Substitutions in a minibinder for a MarR family regulator

The target was a MarR family transcriptional regulator from Pseudomonadota.

Target sequence: MARPKSTELTPAEQRIMQVLWRGRAMTVREIAAELSTEHELAYTTVQTLCRILLDKGHVSCEKQGKAFVYQALTVQQEARSQALLGLLKKFFGGSPTLLAQHLLNQEALSPEVAGQLQAQIDRAAAQAAAQDPSAATAAQPQLHVKRPRG

Starting minibinder: SAEIEREIRMLERKIEATGNLIGDNAMALVGKMKAGESSPEEQKEYMTTIFILMRRLIGTIMRLIEAKEELAAQ

Computed backbone of the complex, before any changes:
């Protein structure tokens, strides 16, 4: 079977991946503990989902002492990009022209919504500045700028 | 020029944060759609948020380009 794309994550699988993207490597017990604050899943359910993610190629599994630890292989930025591309394909047929038209024709934001979104951006940027951005995320933009053929 | 360099780093962080918010909203919507848990109204709300964030991203990139041009002129 061909390797599945990262956008094939179910909501439960996404929750596990979001936990793994915050940490380095975690056991099933650690993942389940992190999830229990909002979405309590049984240990065996988390174990099954981790095996599914391993089979799909989204995580690796290593033995650390007597326990197995899981680590994300799918980079969060790739999952973000694939999800966005999937939505653009679904709603715009992958047309860059239709996307550009919608971006230029968006209705004006209310000052309250614009302020709320700007505050979210500012908080996220401040949080990134306080943390070391040494994560192994490629710093290449996913937006392809088409170059004219010379 | 130290002030311009500091501004460039802040703009770069804002660009990354805005892109991450766009991606996170896209992932949330895709997940809900796969689970059959989204209405057309909810899909429109997610897409509107994504487009608004994209417009802010474009504006921030333009400011970054201007700041880099100012730095290069010194």
């Amino acid at each position: 079977m061909a390797r599945p794309k990262s956008t094939e994550l179910t909501p439960a699988e996404q929750r596990i991946m979001q936990v793994l993207w915050r940490g380095r490597a975690m056991t099933v017990r650690e993942i389940a503990a992190e999830l229990s604050t909002e979405h309590e899943l049984a240990y065996t359910t988390v174990q099954t989902l981790c095996r599914i993610l391993l089979d799909k190629g989204h995580v690796s599994c290593e033995k650390q002492g007597k326990a197995f630890v899981y680590q994300a292989l799918t980079v969060q930025q790739e999952a973000r990009s694939q999800a966005l591309l999937g939505l653009l394909k679904k709603f715009f047929g992958g047309s860059p022209t239709l996307l550009a038209q919608h971006l230029l024709n968006q209705e004006a934001l209310s000052p309250e919504v614009a302020g709320q979104l700007q505050a979210q951006i500012d908080r996220a940027a401040a949080q990134a500045a306080a943390q070391d951005p040494s994560a192994a995320t490629a710093a290449q933009p996913q937006l392809h700028v088409k170059r004219p053929r010379g | 020029s130290a002030e311009i360099e500091r501004e460039i780093r802040m703009l770069e962080r804002k660009i990354e944060a805005t892109g991450n918010l766009i991606g996170d909203n896209a992932m949330a919507l895709v997940g809900k759609m796969k689970a059959g848990e989204s209405s057309p109204e909810e899909q429109k709300e997610y897409m509107t948020t994504i487009f608004i964030l994209m417009r802010r991203l474009i504006g921030t990139i333009m400011r970054l380009i201007e700041a880099k041009e100012e730095l290069a002129a010194q």

Nothing was measured in a lab: the structures were computed, and every effect was judged from a prediction.

The first step was M47V, and the variant, modelled with the target, seemed a weaker binder. Met47, on the binder's second helix, had rested against the target's Leu87 and Phe91. With valine there, the complex could not be modelled reliably. A short, branched side chain may have lacked the reach to fill this hydrophobic patch. The starting sequence remained the working design.

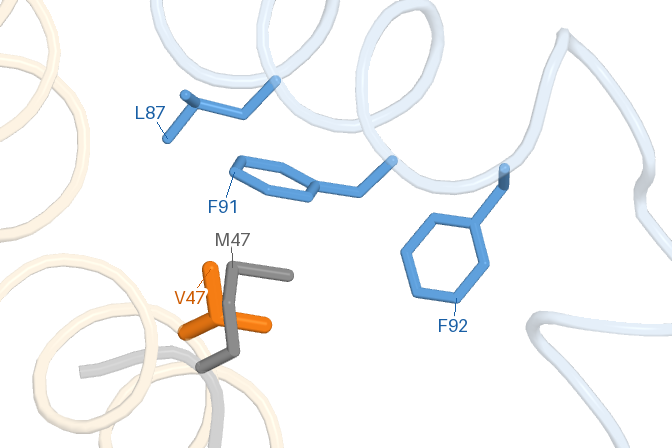
M47V beside the target's Leu87, Phe91 and Phe92, with the old side chain in gray, the new one in orange and target residues in blue. These views use one predicted model apiece and draw its polar contacts as dashes; a bond that most other predictions lack is treated as absent in the text.

With T18R, predicted binding was comparable. Thr18, on the binder's first helix, had touched the target's Ile121, whereas arginine found no lasting partner. The binder also lost a salt bridge from Lys14 to the target's Asp122 and a hydrogen bond from Arg56 to the backbone of the target's Ala114. Those losses left the even result unexplained, and Thr18 was kept.

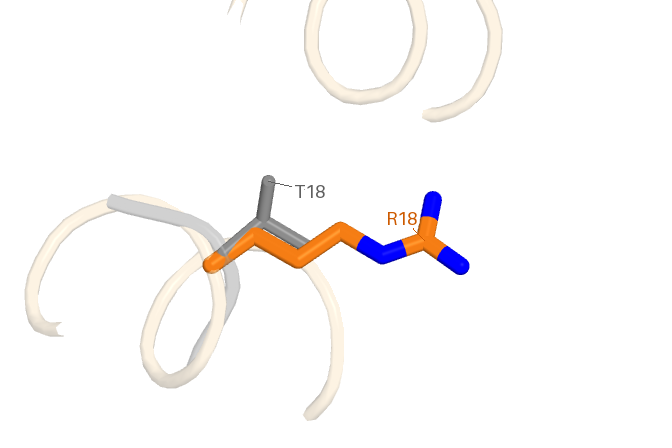
T18R, with the old binder laid onto the new pose and no target residue near enough to draw.

Engineering in A26L gave the target what was predicted to be a looser partner. The binder's Ala26, on the first helix, had nestled against the target's Ala83 and Leu84, and the leucine variant had no dependable placement. The space probably suited a methyl group and little more, so alanine stayed.

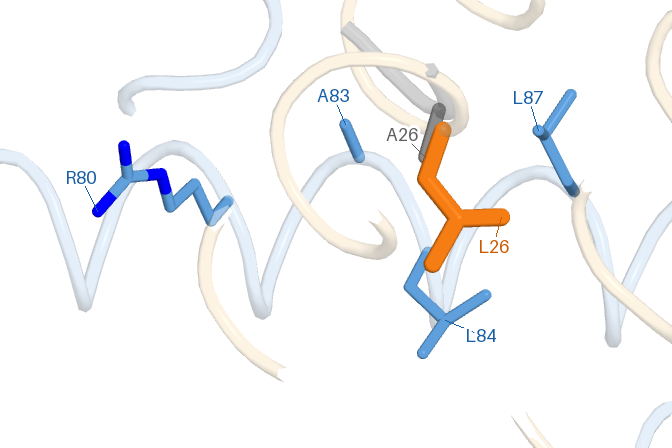
A26L, laid onto the earlier design's pose, near the target's Arg80, Ala83, Leu84 and Leu87.

The modelled grip of the M27Y variant loosened. Met27, next along the helix, had lain among the target's Trp21, Ala79, Arg80 and Ala83, with a backbone hydrogen bond to the target's Gln14. Tyrosine left the binding arrangement uncertain. A flexible methionine could presumably bend into this pocket in a way that a rigid ring could not, and it was retained.

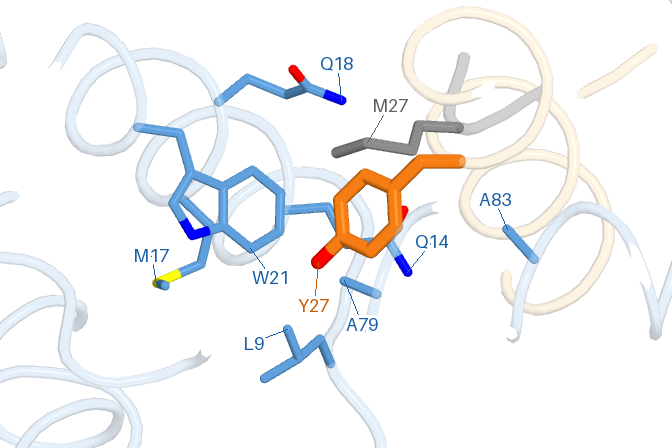
M27Y among target residues including Gln14, Trp21, Ala79 and Ala83.

The binder was next modified by R56K, and its predicted affinity rose. Arg56, on the second helix, had hydrogen-bonded to the target's Gln118 and Ala114 backbone while lying against Gln118 and Ile121. Lysine preserved all of this and also settled against Ala114, as did the binder's Ile52. Its smaller charged tip may have allowed a snugger fit. R56K entered the working design.

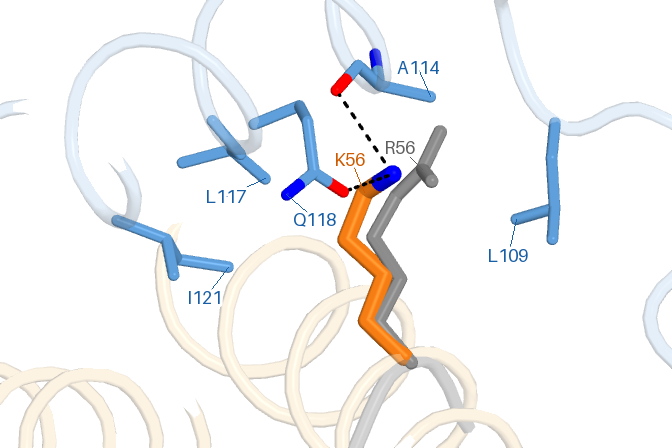
R56K with the target's Leu109, Ala114, Leu117, Gln118 and Ile121.

As I read the prediction, R13Y was a gain for binding. Arg13, on the binder's first helix, had touched the target's Ala125 and Ala129. Tyrosine extended that contact to Ala128 and Asp132 and hydrogen-bonded to the aspartate. The binder's Lys14 also reached the target's Ala125, although its Met33 left the target's Phe91. A flat ring with a polar tip plausibly suited a stretch of alanines ending in an acid, and R13Y was carried forward.

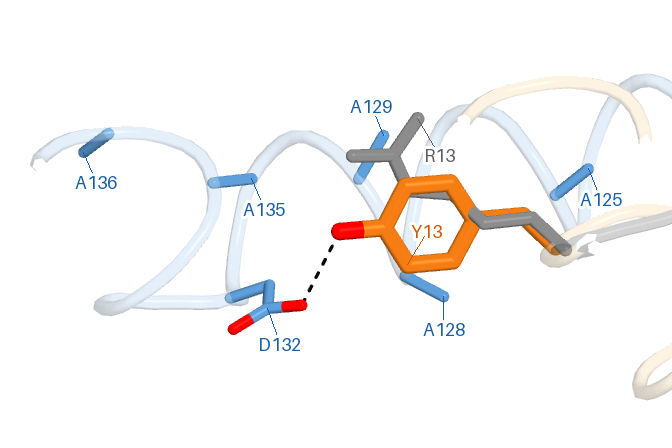
R13Y along target residues including Ala125, Ala128, Ala129 and Asp132.

The A26M variant looked like a weaker binder in the model. Methionine kept alanine's contact with the target's Leu84 but traded Ala83 for Leu87. Nearby, the binder's Asn20 lost its hydrogen bond to the target's Gln77, and its Ile22 came away from Leu84. Together with the leucine result, this suggested that bulk at position 26 disturbed the seating of the first helix. Alanine stayed.

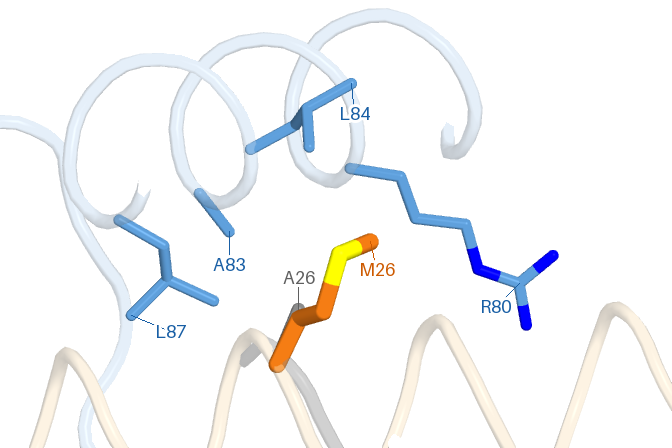
A26M beside the target's Arg80, Ala83, Leu84 and Leu87.

Making N20Q left predicted binding poorer. Asn20, on the binder's first helix, had formed hydrogen bonds to the target's Gln77 and Arg80. Glutamine still leaned on Arg80 but formed neither bond. It carried the same amide, so the extra methylene had probably moved that group out of position. The substitution was dropped.

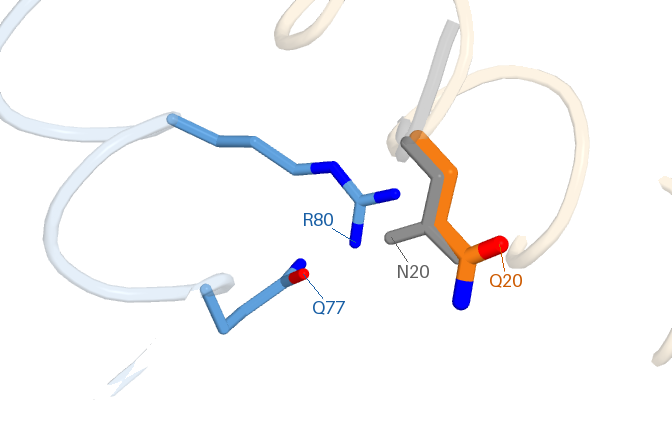
N20Q facing the target's Gln77 and Arg80.

With D24I built in, the binder was predicted to be a far looser partner. Asp24, about a turn beyond Asn20, had formed a salt bridge with the target's Arg80, and without it no trustworthy complex emerged. Isoleucine offered neither a charge nor a hydrogen bond to that arginine, which likely accounted for the drop. Asp24 remained.

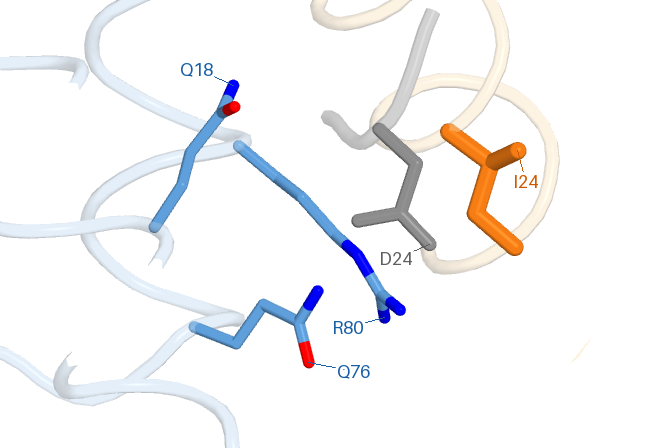
D24I near the target's Gln18, Gln76 and Arg80.

The computed grip slackened with M10Y. Met10, early in the binder's first helix, had touched the target's Ala125, and tyrosine did the same. The contacts did not explain the decline, though they showed that the ring found no new partner here, unlike at position 13. Methionine was kept.

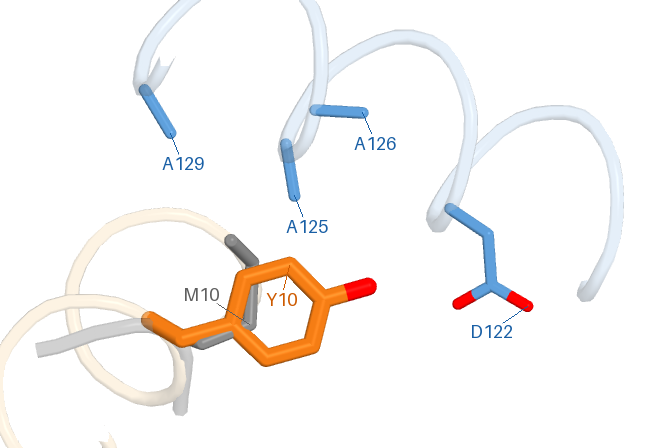
M10Y near the target's Asp122, Ala125, Ala126 and Ala129.

The next step introduced R55W, and predicted affinity fell. Arg55, on the binder's second helix, had stretched along the target's Leu103, Gln106 and Leu109 and hydrogen-bonded to the Gln106 backbone. Tryptophan bonded to the Leu103 backbone instead and lost Leu109, while the binder's Ile52 picked up the target's Val113. A long, flexible hydrogen-bond donor seemed to follow this surface better than a stiff ring, and arginine stayed.

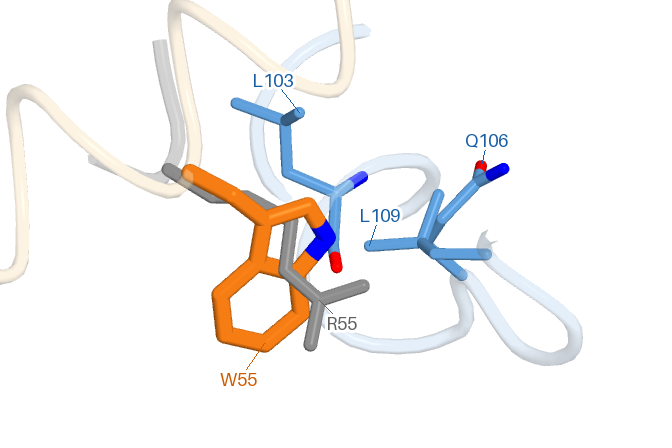
R55W against the target's Leu103, Gln106 and Leu109.

Taken together, D24S, I50V and F51A were a large predicted loss for binding. The binder's Asp24 had paired with the target's Arg80, its Ile50 had only grazed Leu84 and Leu87, and its Phe51 had sat among Phe92, Leu99, His102 and Leu103. The variant could not be placed with any certainty. Removing the charge fitted the D24I result, and shrinking Phe51 could have left a cavity, but the blame could not be divided. None of the three was kept.

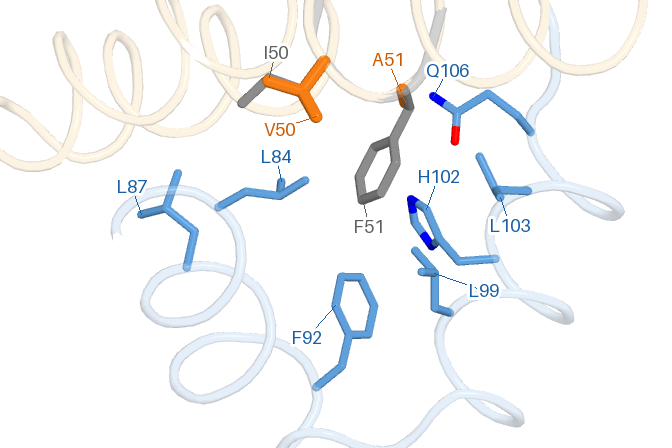
F51A and I50V, laid onto the earlier design's pose, near target residues including Leu84, Leu87, Phe92 and Leu103.

The variant combining L21M, V30A and K34E, all on the first helix, appeared a stronger binder when modelled. Met21 kept leucine's contacts with the target's Gln120 and Ile121. Ala30 still met the target's Ala83 and Leu87 but gave up valine's contact with Glu8. Glu34 touched Glu8 as lysine had, and no longer put a positive charge near the target's own Lys56.

Elsewhere, the binder's Met33 regained the target's Phe91, and its Ile52 lost the target's Ala114. Relief of charge repulsion was one plausible cause of the gain, but no substitution was tested alone. All three joined the working design.

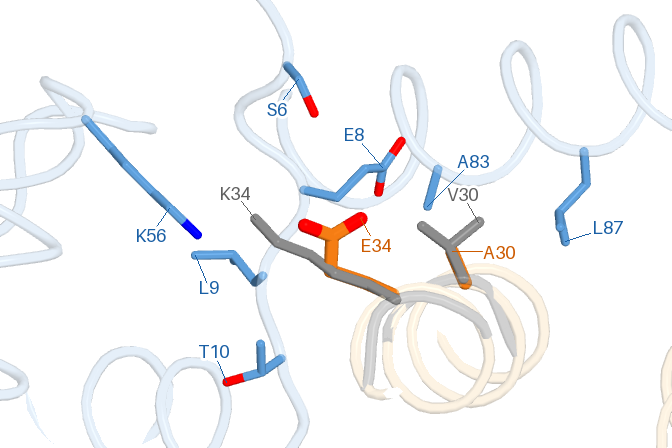
K34E and V30A with target residues including Glu8, Lys56, Ala83 and Leu87.

Once G23D was made, predicted binding was much poorer. Gly23, on the binder's first helix, had only brushed the target's Arg80. An acid might have seemed a natural partner for that arginine, yet the variant yielded no credible pose. There may have been no room for the side chain, or it may have disturbed the neighbouring Asp24. Glycine stayed.

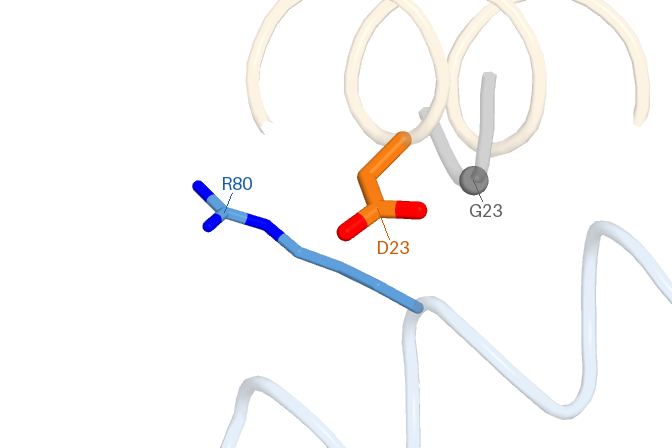
G23D next to the target's Arg80.

Engineering in Y13H, K32G and I52V together produced a much looser predicted partner. His13 kept tyrosine's hydrogen bond to the target's Asp132 and most of its contacts, losing Ala135. Gly32, like lysine before it, merely skimmed the target's Pro11, and Val52 kept isoleucine's contact with the target's Leu117 and added Leu109. The binder's Met47 gained the target's Phe92, while its Gln43 lost Phe91.

Such modest shifts did not explain so large a fall. Glycine might have destabilized the first helix, but that was not tested separately. The working design was unchanged.

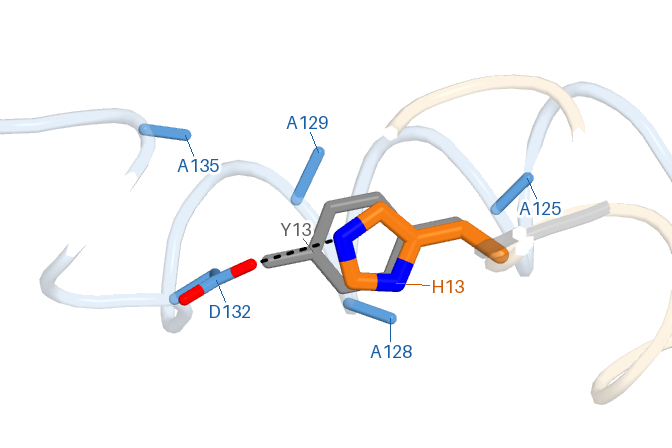
Y13H beside the target's Ala125, Ala128, Ala129, Asp132 and Ala135.

The predicted grip of the L29I variant neither tightened nor loosened. Both side chains, on the binder's first helix, rested against the target's Leu87. That contact apparently accepted either shape of an equally sized hydrophobic residue. Leucine was retained.

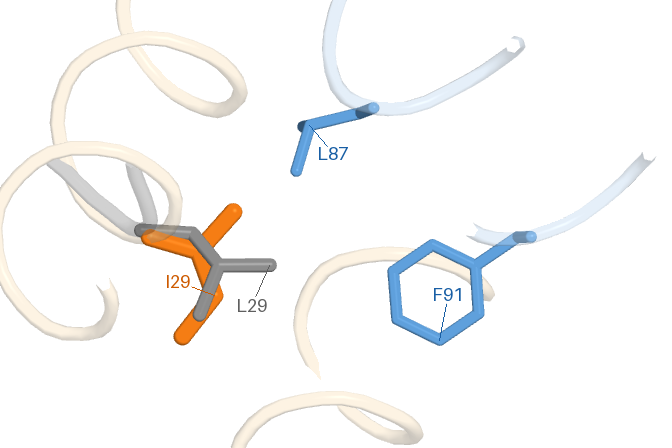
L29I near the target's Leu87 and Phe91.

When the binder was changed by Q43W, its computed affinity dropped. Gln43, on the second helix, had touched the target's Phe91, and tryptophan touched that same residue and nothing more. The contacts gave no clear reason for the loss, but pairing the two aromatic side chains brought no predicted benefit. Glutamine stayed.

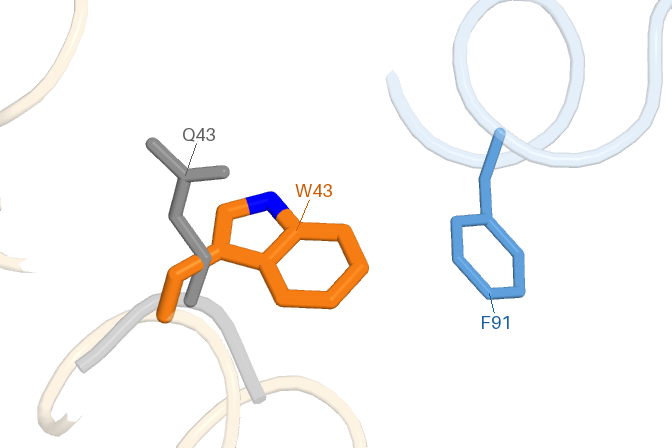
Q43W beside the target's Phe91.

By my reading of the model, F51I was a gain for binding. Phe51, on the binder's second helix, had contacted the target's Phe92, Leu99, His102, Leu103 and Gln106. Isoleucine gave up Leu99 and Gln106 and reached Leu109. Around it, the binder's Met47 met the target's Phe92, its Ile52 regained Ala114, and its Arg55 hydrogen-bonded to the His102 backbone. A more compact hydrophobic side chain may have let the helix sit closer while still filling the pocket. F51I was kept.

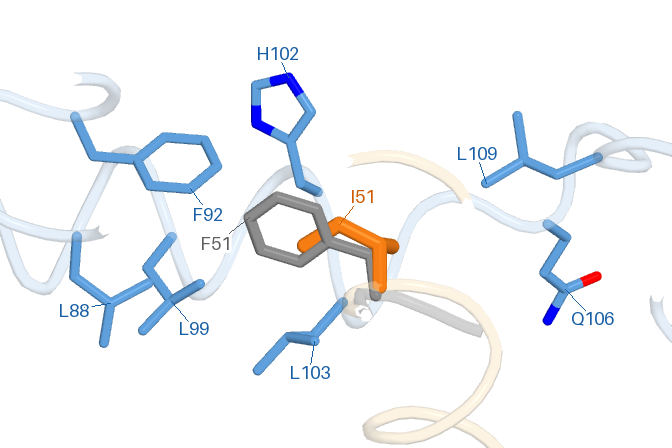
F51I among target residues including Phe92, His102, Leu103 and Leu109.

That variant was the best design overall, carrying R13Y, L21M, V30A, K34E, F51I and R56K. It was predicted to bind far better than the starting sequence, with a confidently modelled interface.

Final minibinder: SAEIEREIRMLEYKIEATGNMIGDNAMALAGKMEAGESSPEEQKEYMTTIIILMRKLIGTIMRLIEAKEELAAQ

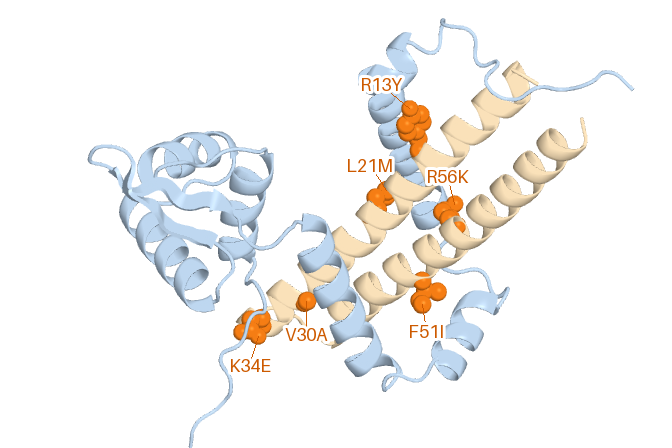
The whole final complex, with the target in pale blue, the binder in pale orange and side chains that differ from the start as orange spheres.

For this target, the predictions favored precise polar partners around its Arg80: an aspartate at binder position 24 for the salt bridge, and an asparagine at 20 that also reached Gln77. Close by, they favored glycine at 23, alanine at 26 and a flexible methionine at 27. Removing the charge at 24, lengthening the amide at 20 or enlarging 23, 26 or 27 all lowered predicted binding.

Across the target's hydrophobic surface from Leu87 to Leu109, the predictions favored methionine at binder position 47, isoleucine over phenylalanine at 51, and either leucine or isoleucine at 29. Further along, they favored arginine at 55 and lysine at 56, both bonding to the target's backbone, and tyrosine at 13, lying over the target's alanines and reaching Asp132. Met21, Ala30 and Glu34 were favored only as a set. Large rings were no general remedy: tyrosine at 10 or 27 and tryptophan at 43 or 55 were all predicted to weaken binding.